# Antibody Fv designs against N-acetylglutamate synthase

Target, N-acetylglutamate synthase: MRIDYDGRQFRKLESTDGVVAVYHQRDDLVWADFAGGPVRRGSVAGTCSEDGTLRLAYTMVLTGGEVIAGHSTNTPEEGADGELLLREEWERYGPHAESGTSYLSEVTERQKQEAVR

Starting Fv, with heavy (HC) and light (LC) chains each numbered sequentially: VH: QVQLVQSGAEVKKPGASVKVSCKASGYNSAIYPIHWVRQAPGQGLEWMGYILPVEDKTKYNEKFKGKATMTSDTSASTAYMELSSLRSDDTAVYYCARKNGLIYSILYWGQGTTVTVSS VL: DIVMTQSPSTLSASVGDRVTITCKASQSVSSYLAWYQQKPGKAPKLLISDADLLQSGVPSRFSGSGSGTEFTLTISSLQPDDFATYFCQQKYSSPLTFGQGTKLEIK

Co-folded model of the target and the binder:
């Protein structure tokens, strides 16, 4: 499944803090920046495979001052209502080591008015 | 087909607690929040909060903090809402509900569970 | 909390009438407003999302308009099936809030 992420926007499910990542893509290179809620500043960069899977490295500075680095694999999935979801399997490095799974949903046209970045 | 099926009506005395269930089918319920909405007799709708199982995340309307506790059992595709220290003004119909992911509005509703609190 | 105020609280009308229900928000909710119809003993039914987007399967006599703080639901030619209670609901910020409702009754 080929996916072009350029200009597309994603946020965590039920996010009400306005944090939306705006993705950019050139060939297999993907990057994004984000901020809001508990995140003062965040960035991702990585690659997109032919099936649309993203392999990302990320950094974040949190409102409490913590500096987080990690990586994720974001697998595209069709949601229950036909929407594009990204299943994010992530891991943080160093003293904040933890891992988990979260989901991102693509932002609708109307919701793009509130995008951060 | 998306379905939310709630537990049956409950009659309780003041001071008791009640736990309403909401069983989801037709979709992966772990990744979609279940919202809870109450409606007192002859009254409007009040949003109580939601639970998102995959992130073990809850969000409560401040009005209901301490009154309501939302939990889930992912293996049973079931969300729960427990009301504690029941009073007569907790008498209401309680709905579970889910937003549609494309339109981002609540579209799928359970049938409602009537909780009656009487002395 | 964003307070949603509907008017009127009760509206008496006849089949064929054009009716308008107003919803005012205490602060801007952009276009993030939905309209629901509810009949006795039933869960609410979504009519309109995002202020003016008609939900699939809802008759075209229903329409919505507005943005910011003031919104309207219009039924262009009232039908017997439309006698119900109508709620607006903002989805701009938590807590999600509903209007008090407008009961549409047969005259």
């Amino acid at each position: 499944m080929r996916i072009d992420y350029d200009g597309r926007q994603f946020r965590k499910l039920e996010s009400t803090d306005g944090v939306v990542a705006v993705y950019h893509q050139r060939d297999d290179l993907v990057w994004a920046d984000f901020a809001g809620g508990p995140v003062r500043r965040g960035s991702v960069a990585g690659t997109c495979s032919e099936d649309g899977t993203l392999r990302l490295a990320y950094t974040m500075v949190l409102t409490g001052g913590e500096v987080i680095a990690g990586h994720s694999t974001n697998t595209p999935e069709e949601g229950a209502d036909g929407e594009l979801l990204l299943r994010e399997e992530w891991e943080r490095y160093g003293p904040h080591a933890e891992s988990g799974t979260s989901y991102l949903s693509e932002v609708t046209e109307r919701q793009k008015q509130e995008a951060v970045r | 087909q998306v379905q939310l099926v709630q537990s049956g009506a409950e009659v309780k005395k003041p001071g008791a607690s009640v736990k309403v269930s909401c069983k989801a089918s037709g979709y992966n319920s772990a990744i979609y929040p279940i919202h809870w909405v109450r409606q007192a007799p002859g009254q409007g709708l009040e949003w109580m909060g939601y639970i998102l199982p995959v992130e073990d995340k809850t969000k409560y309307n401040e009005k209901f903090k301490g009154k309501a506790t939302m939990t889930s059992d992912t293996s049973a595709s079931t969300a729960y809402m427990e009301l504690s220290s029941l009073r007569s003004d907790d008498t209401a119909v309680y709905y579970c509900a889910r937003k549609n992911g494309l339109i981002y509005s609540i579209l799928y509703w359970g049938q409602g569970t009537t909780v009656t609190v009487s002395s | 909390d964003i307070v949603m105020t509907q008017s009127p609280s009760t509206l008496s009308a006849s089949v064929g009438d054009r009716v308008t229900i107003t919803c005012k928000a205490s602060q801007s909710v952009s276009s993030y407003l939905a309209w629901y119809q509810q009949k006795p003993g039933k869960a609410p039914k979504l009519l309109i999302s995002d202020a003016d987007l008609l939900q699939s399967g809802v008759p075209s006599r229903f329409s919505g308009s507005g943005s910011g703080t003031e919104f309207t639901l219009t039924i262009s030619s009232l039908q017997p099936d439309d006698f119900a209670t109508y709620f607006c609901q903002q989805k701009y910020s938590s807590p999600l809030t509903f209007g008090q409702g407008t009961k549409l009754e047969i005259k």

All structures and binding effects described here are computational predictions, not measurements.

## HC P33W, LC D50M and LC D52Y

In the starting sequence, HC Pro33 rests against target Glu14. LC Asp50 hydrogen-bonds to target Arg110 through its backbone, and LC Asp52 forms a salt bridge with the same arginine.

Our model estimates that these substitutions greatly diminish binding. The mutant has no reliable pose, so its contacts cannot be read. Losing two negative charges beside Arg110 or crowding Glu14 with tryptophan could each contribute.

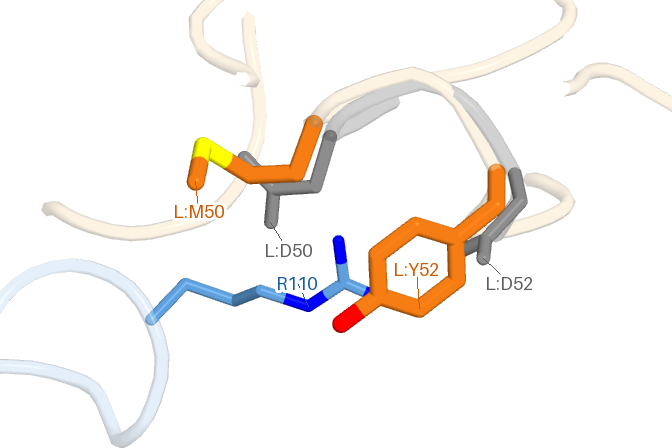
LC D50M and D52Y overlaid on the parent's pose near target Arg110, with old side chains gray, new ones orange and the target blue. Dashes in these pictures mark polar contacts in a single prediction; the text goes by what most predictions agree on, which may be fewer bonds.

## HC H35R

HC His35 hydrogen-bonds to target Glu14.

Here is the call for H35R: predicted binding is down. Arginine forms a salt bridge with Glu14, but the pose shifts, and packing is lost between HC Glu55 and target Ser102 and between HC Lys99 and Glu14. Accommodating the longer side chain probably costs more than the charge pair returns.

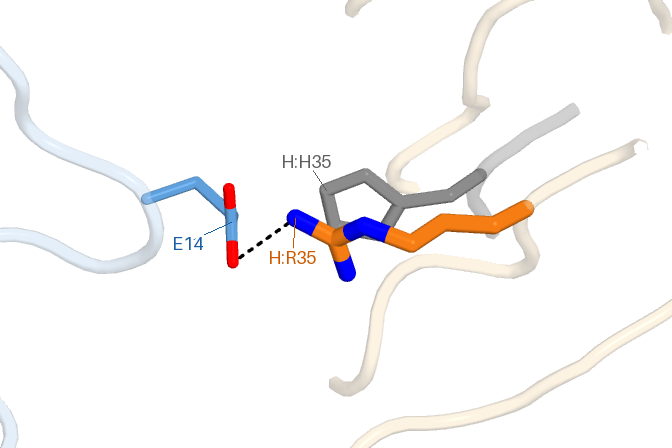
HC H35R beside target Glu14.

## HC G101H

HC Gly101 makes a backbone hydrogen bond to target Asp81.

In our computational screen, G101H is predicted to weaken binding. Histidine keeps that bond and leans on target Glu83, but the Fv moves, losing contacts with target Glu14 and Ser102. The ring may be too bulky for this spot.

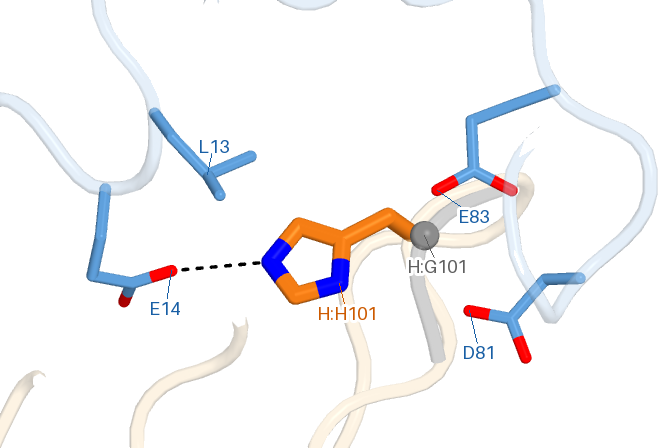
HC G101H with target Leu13, Glu14, Asp81 and Glu83.

## HC V54I and HC G101N

HC Val54 lies against target Tyr103, while HC Gly101 offers only its backbone bond to target Asp81.

Our model estimates that the pair boosts binding, and this mutant becomes the parent sequence. HC Asn101 keeps the backbone bond and adds packing and a hydrogen bond with target Glu83. HC Ile54 only grazes Tyr103, and HC His35 and Lys99 lose their bonds to target Glu14. A compact amide reaching Glu83 is a plausible source of the gain, although neither substitution is tested alone.

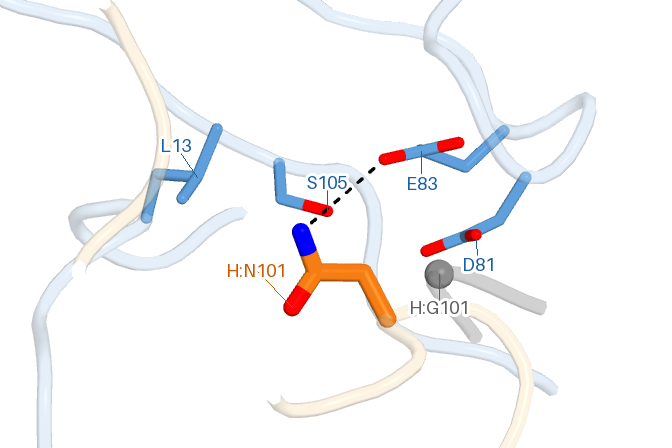
HC G101N with target Leu13, Asp81, Glu83 and Ser105.

## HC L102K

HC Leu102 lies across target Asp81, Gly82 and Glu83.

The call for L102K is that predicted binding is up, so the substitution joins the parent sequence. Lysine packs only against Gly82, while LC Tyr32 gains contacts with target Gln111 and Gln113. A positive charge probably suits this acidic stretch better than leucine does, though no salt bridge appears.

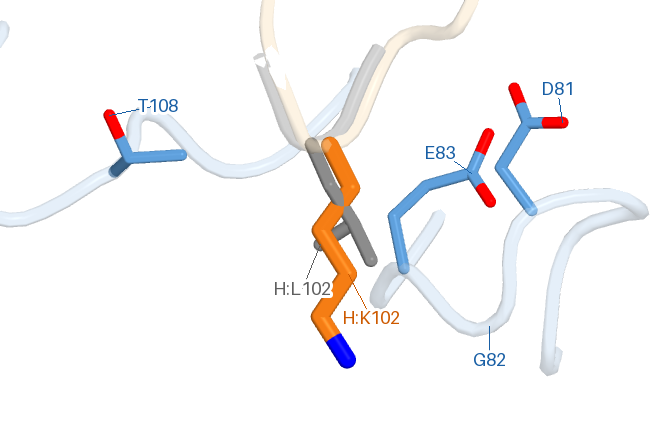
HC L102K with target Asp81, Gly82, Glu83 and Thr108.

## HC P33R, HC R98Y and HC N101Y

HC Pro33 touches target Leu13 and Glu14, and HC Arg98 forms a salt bridge with target Asp81. HC Asn101 contacts Leu13 and hydrogen-bonds to target Asp81 and Glu83.

Our screen predicts that this combination weakens binding severely. HC Arg33 gains a salt bridge with Glu14, but HC Tyr98 replaces the Asp81 charge pair with a hydrogen bond. HC Tyr101 packs against target Leu13, Glu83 and Ser105 without the asparagine's hydrogen bonds, and the pose shifts. Added bulk and poorer polar contacts at the acidic stretch may both matter.

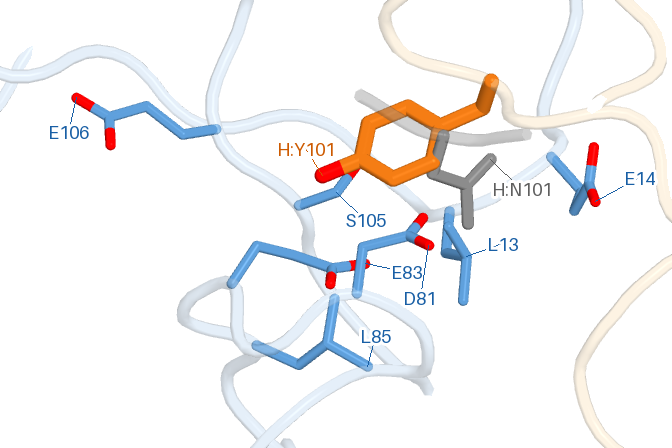
HC N101Y among target residues including Leu13, Asp81, Glu83 and Ser105.

## HC K99L, LC K91L and LC Y92K

HC Lys99 hydrogen-bonds to the backbone of target Ser15. LC Lys91 brushes target Thr16, and LC Tyr92 shares a backbone-to-backbone hydrogen bond with target Gly18.

Our model estimates that these substitutions boost binding, and all three enter the parent sequence. LC Leu91 and Lys92 both bond to Thr16 through their backbones, while HC Leu99 hardly reaches target Asp81. Elsewhere, HC Glu55 gains a salt bridge with target Lys12, and HC Asn101 gains hydrogen bonds to target Arg11 and Ser105, although HC Tyr104 loses its bonds to Arg11 and Ser15. The benefit may come from the loops settling differently, and cannot be assigned to one substitution.

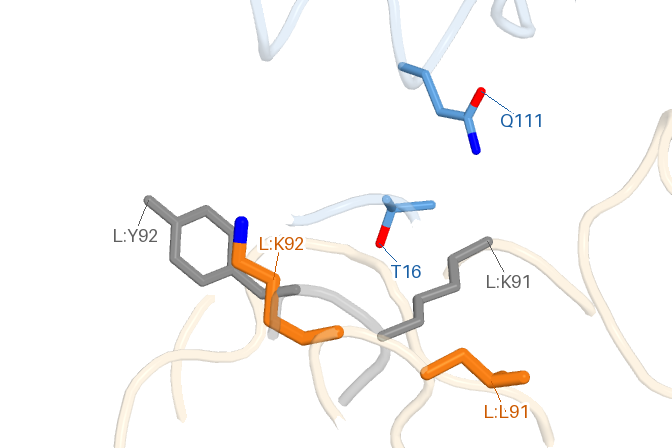
LC K91L and Y92K with target Thr16 and Gln111.

## HC K102Y and HC Y104S

HC Lys102 now rests on target Asp81, and HC Tyr104 lies against target Arg11 and Thr16.

Here is the call for the pair: predicted binding is sharply down. HC Tyr102 contacts target Glu83 and Thr108, but HC Ser104 only skims target Gln111, and HC Asn100 loses its hydrogen bond to Asp81. Removing the ring at 104 and the charge at 102 could both be costly.

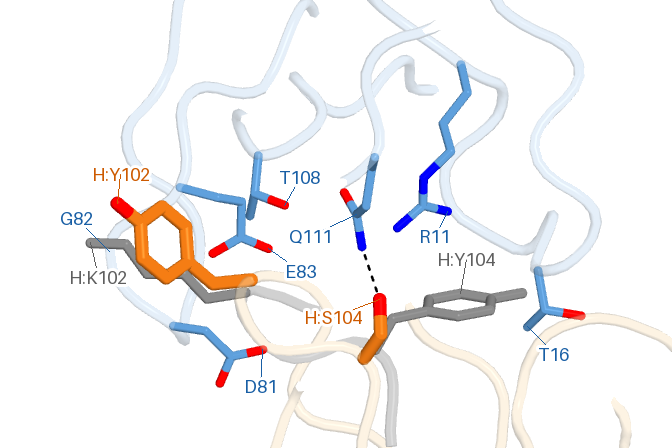
HC K102Y and Y104S with target residues including Arg11, Thr16, Asp81 and Glu83.

## LC S30G

LC Ser30 hydrogen-bonds to target Glu114.

In our screen, S30G is predicted to leave binding about the same, and the parent sequence keeps serine. Glycine gives up the bond, while HC Tyr104 regains one to the backbone of target Ser15. Either the two offset each other or the Glu114 contact contributes little.

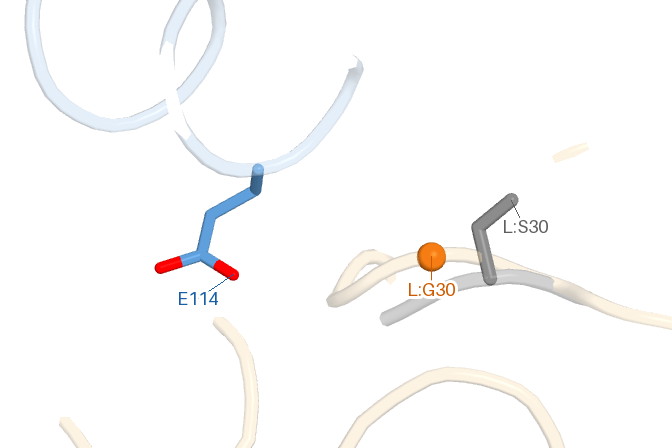
LC S30G beside target Glu114.

## LC P95S

LC Pro95 makes no consistent contact with the target.

Our model estimates that P95S does not appreciably change binding, and it is not carried forward. Serine makes no lasting contact either, which probably explains the tolerance.

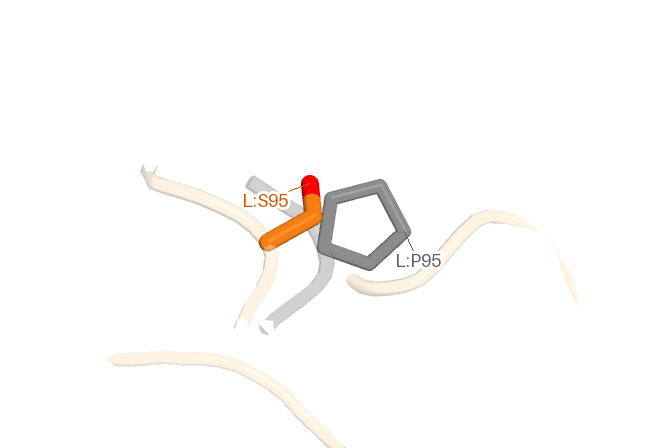
LC P95S, with no target residue near enough to draw.

## HC Y104R and LC L91Y

HC Tyr104 packs against target Arg11 and Thr16, and the backbone of LC Leu91 bonds to Thr16.

The call for this pair is that predicted binding is down. HC Arg104 contacts target Arg11 and Gln111, but places its positive charge close to that of Arg11. LC Tyr91 and Lys92 both lack the parent's backbone bonds to Thr16. Charge repulsion and those lost bonds seem to outweigh gains such as a salt bridge from LC Asp50 to target Arg110.

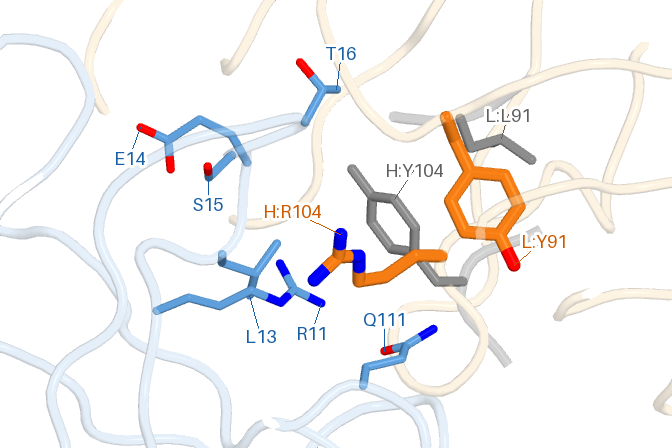
HC Y104R and LC L91Y with target residues including Arg11, Thr16 and Gln111.

## HC E55L, HC N101L and LC P95S

HC Glu55 pairs with target Lys12 and touches target Ser102, though it sits near the like-charged target Glu14. HC Asn101 hydrogen-bonds to target Arg11, Asp81, Glu83 and Ser105. LC Pro95 has no regular target partner.

Our screen predicts weaker binding for this mutant. HC Leu55 merely grazes target Thr101. HC Leu101 keeps the backbone bond to Asp81 and packs against target Leu13 and Glu83, but its side chain cannot hydrogen-bond. Since P95S alone is about neutral, the polar contacts lost on the HC are the likelier cause.

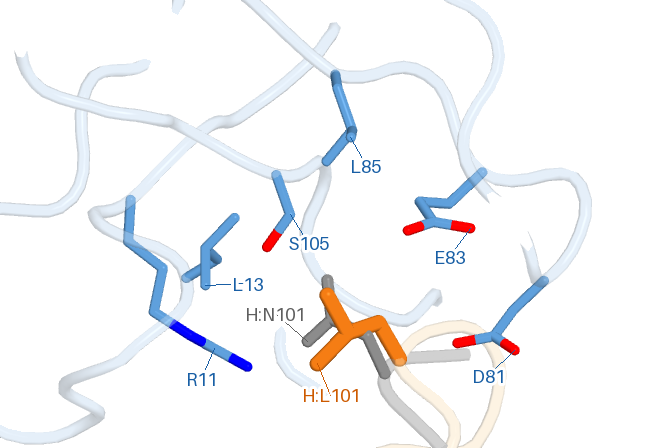
HC N101L with target residues including Arg11, Leu13, Glu83 and Ser105.

## HC N100R and HC Y104H

HC Asn100 packs against target Asp81 and hydrogen-bonds to it, while HC Tyr104 covers target Arg11 and Thr16.

Our model estimates that the pair greatly diminishes binding. HC Arg100 touches Asp81 but, despite its opposite charge, forms neither a hydrogen bond nor a salt bridge. HC His104 contacts target Gln111 in place of Arg11 and Thr16, and LC Tyr32 loses its packing against Thr16 and Gln111. Both replacements may fit their sites poorly.

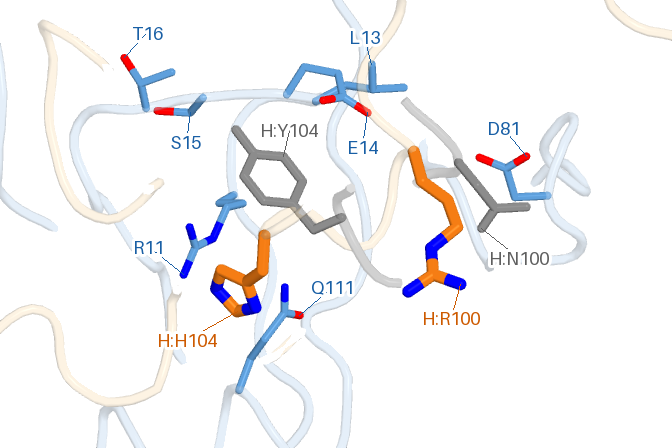
HC N100R and Y104H with target residues including Arg11, Thr16, Asp81 and Gln111.

## HC R98L, HC N100Q and HC Y108W

All three positions face target Asp81: HC Arg98 through a salt bridge, HC Asn100 through a hydrogen bond and packing, and HC Tyr108 through a glancing contact.

Here is the call for the trio: predicted binding is far down. HC Gln100 retains the hydrogen bond and HC Trp108 remains marginal, but HC Leu98 loses the salt bridge. HC Asn101 also loses its backbone bond to Asp81 and its packing against target Glu83. The drop probably reflects a disrupted network around Asp81.

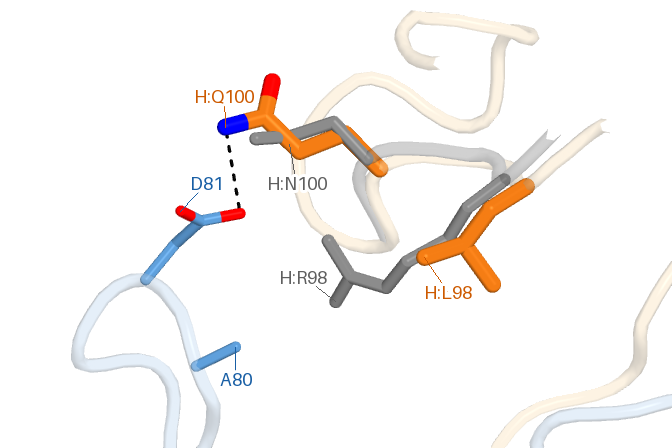
HC R98L and N100Q with target Ala80 and Asp81.

## HC N100G

This substitution removes the side chain of HC Asn100, which touches and hydrogen-bonds to target Asp81.

In our computational screen, N100G is predicted to weaken binding greatly. Glycine scarcely reaches Asp81, and the neighbouring HC Asn101 loses its bonds to target Arg11 and Ser105. As a single substitution, it isolates the importance of Asn100, which likely both grips Asp81 and holds the loop in shape.

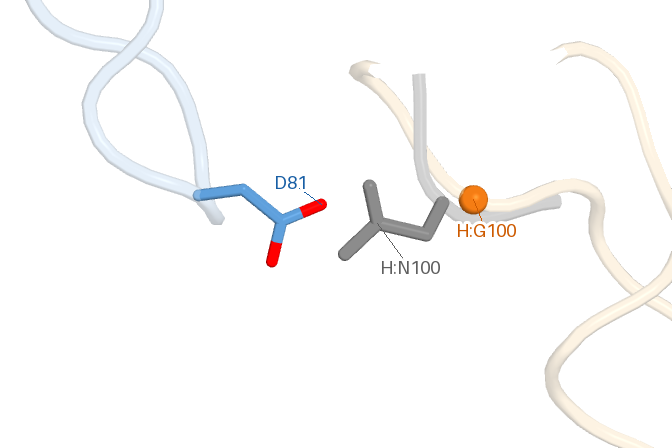
HC N100G beside target Asp81.

## HC L99P, HC N101G and LC K92Y

HC Leu99 lightly touches target Asp81. HC Asn101 bonds to Asp81 through its backbone and to target Arg11, Glu83 and Ser105 through its side chain. The backbone of LC Lys92 bonds to target Thr16.

Our model estimates that these substitutions diminish binding. HC Gly101 and LC Tyr92 keep their backbone bonds, and HC Pro99 remains peripheral. However, the side-chain bonds at 101 disappear, as does the bond from HC Asn100 to Asp81. Losing the amide is a plausible cause, and proline may also distort the loop.

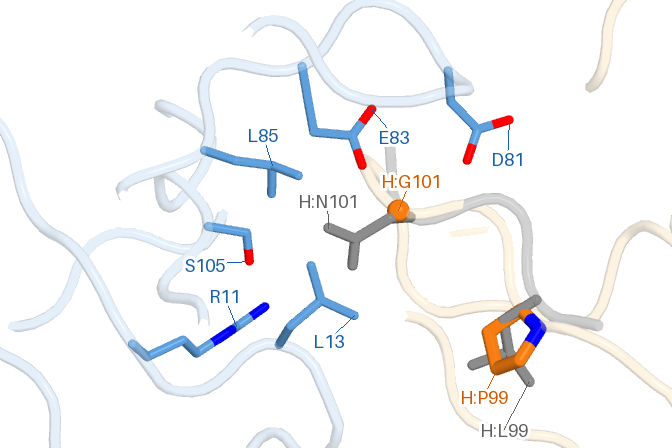
HC L99P and N101G with target residues including Arg11, Asp81, Glu83 and Ser105.

## The best design

The best design carries HC V54I, K99L, G101N and L102K with LC K91L and Y92K, and is predicted to bind far better than the starting Fv.

Final sequence: VH: QVQLVQSGAEVKKPGASVKVSCKASGYNSAIYPIHWVRQAPGQGLEWMGYILPIEDKTKYNEKFKGKATMTSDTSASTAYMELSSLRSDDTAVYYCARLNNKIYSILYWGQGTTVTVSS VL: DIVMTQSPSTLSASVGDRVTITCKASQSVSSYLAWYQQKPGKAPKLLISDADLLQSGVPSRFSGSGSGTEFTLTISSLQPDDFATYFCQQLKSSPLTFGQGTKLEIK

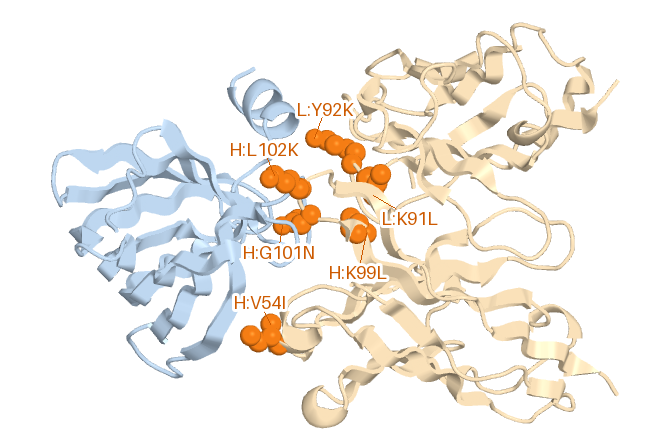
The final complex, with the target pale blue, the Fv pale orange and side chains that differ from the start as orange spheres.

## What this target wants from a binder

The predictions favor a polar HC CDR3 fitted to target Asp81 and Glu83. The clearest evidence, from single substitutions, supports asparagine over glycine at HC 100 and lysine over leucine at HC 102. Combined substitutions also point to arginine at HC 98 for the Asp81 salt bridge, a compact amide at HC 101, and tyrosine at HC 104 against target Arg11 and Thr16.

Around this core, the favored design pairs HC Glu55 with target Lys12, HC Lys57 with target Glu14, and LC Asp52 with target Arg110, while the backbones of LC 91 and 92 hold Thr16. LC 30 and 95 tolerate the substitutions tried.

The predictions argue against rings or leucine at HC 101, bulky residues at HC 33 and a positive charge at HC 104, though most of that evidence comes from combined substitutions. They also caution against adding arginine simply because an acidic target residue is near: at HC 35 it forms a salt bridge, yet the pose shifts and predicted binding falls.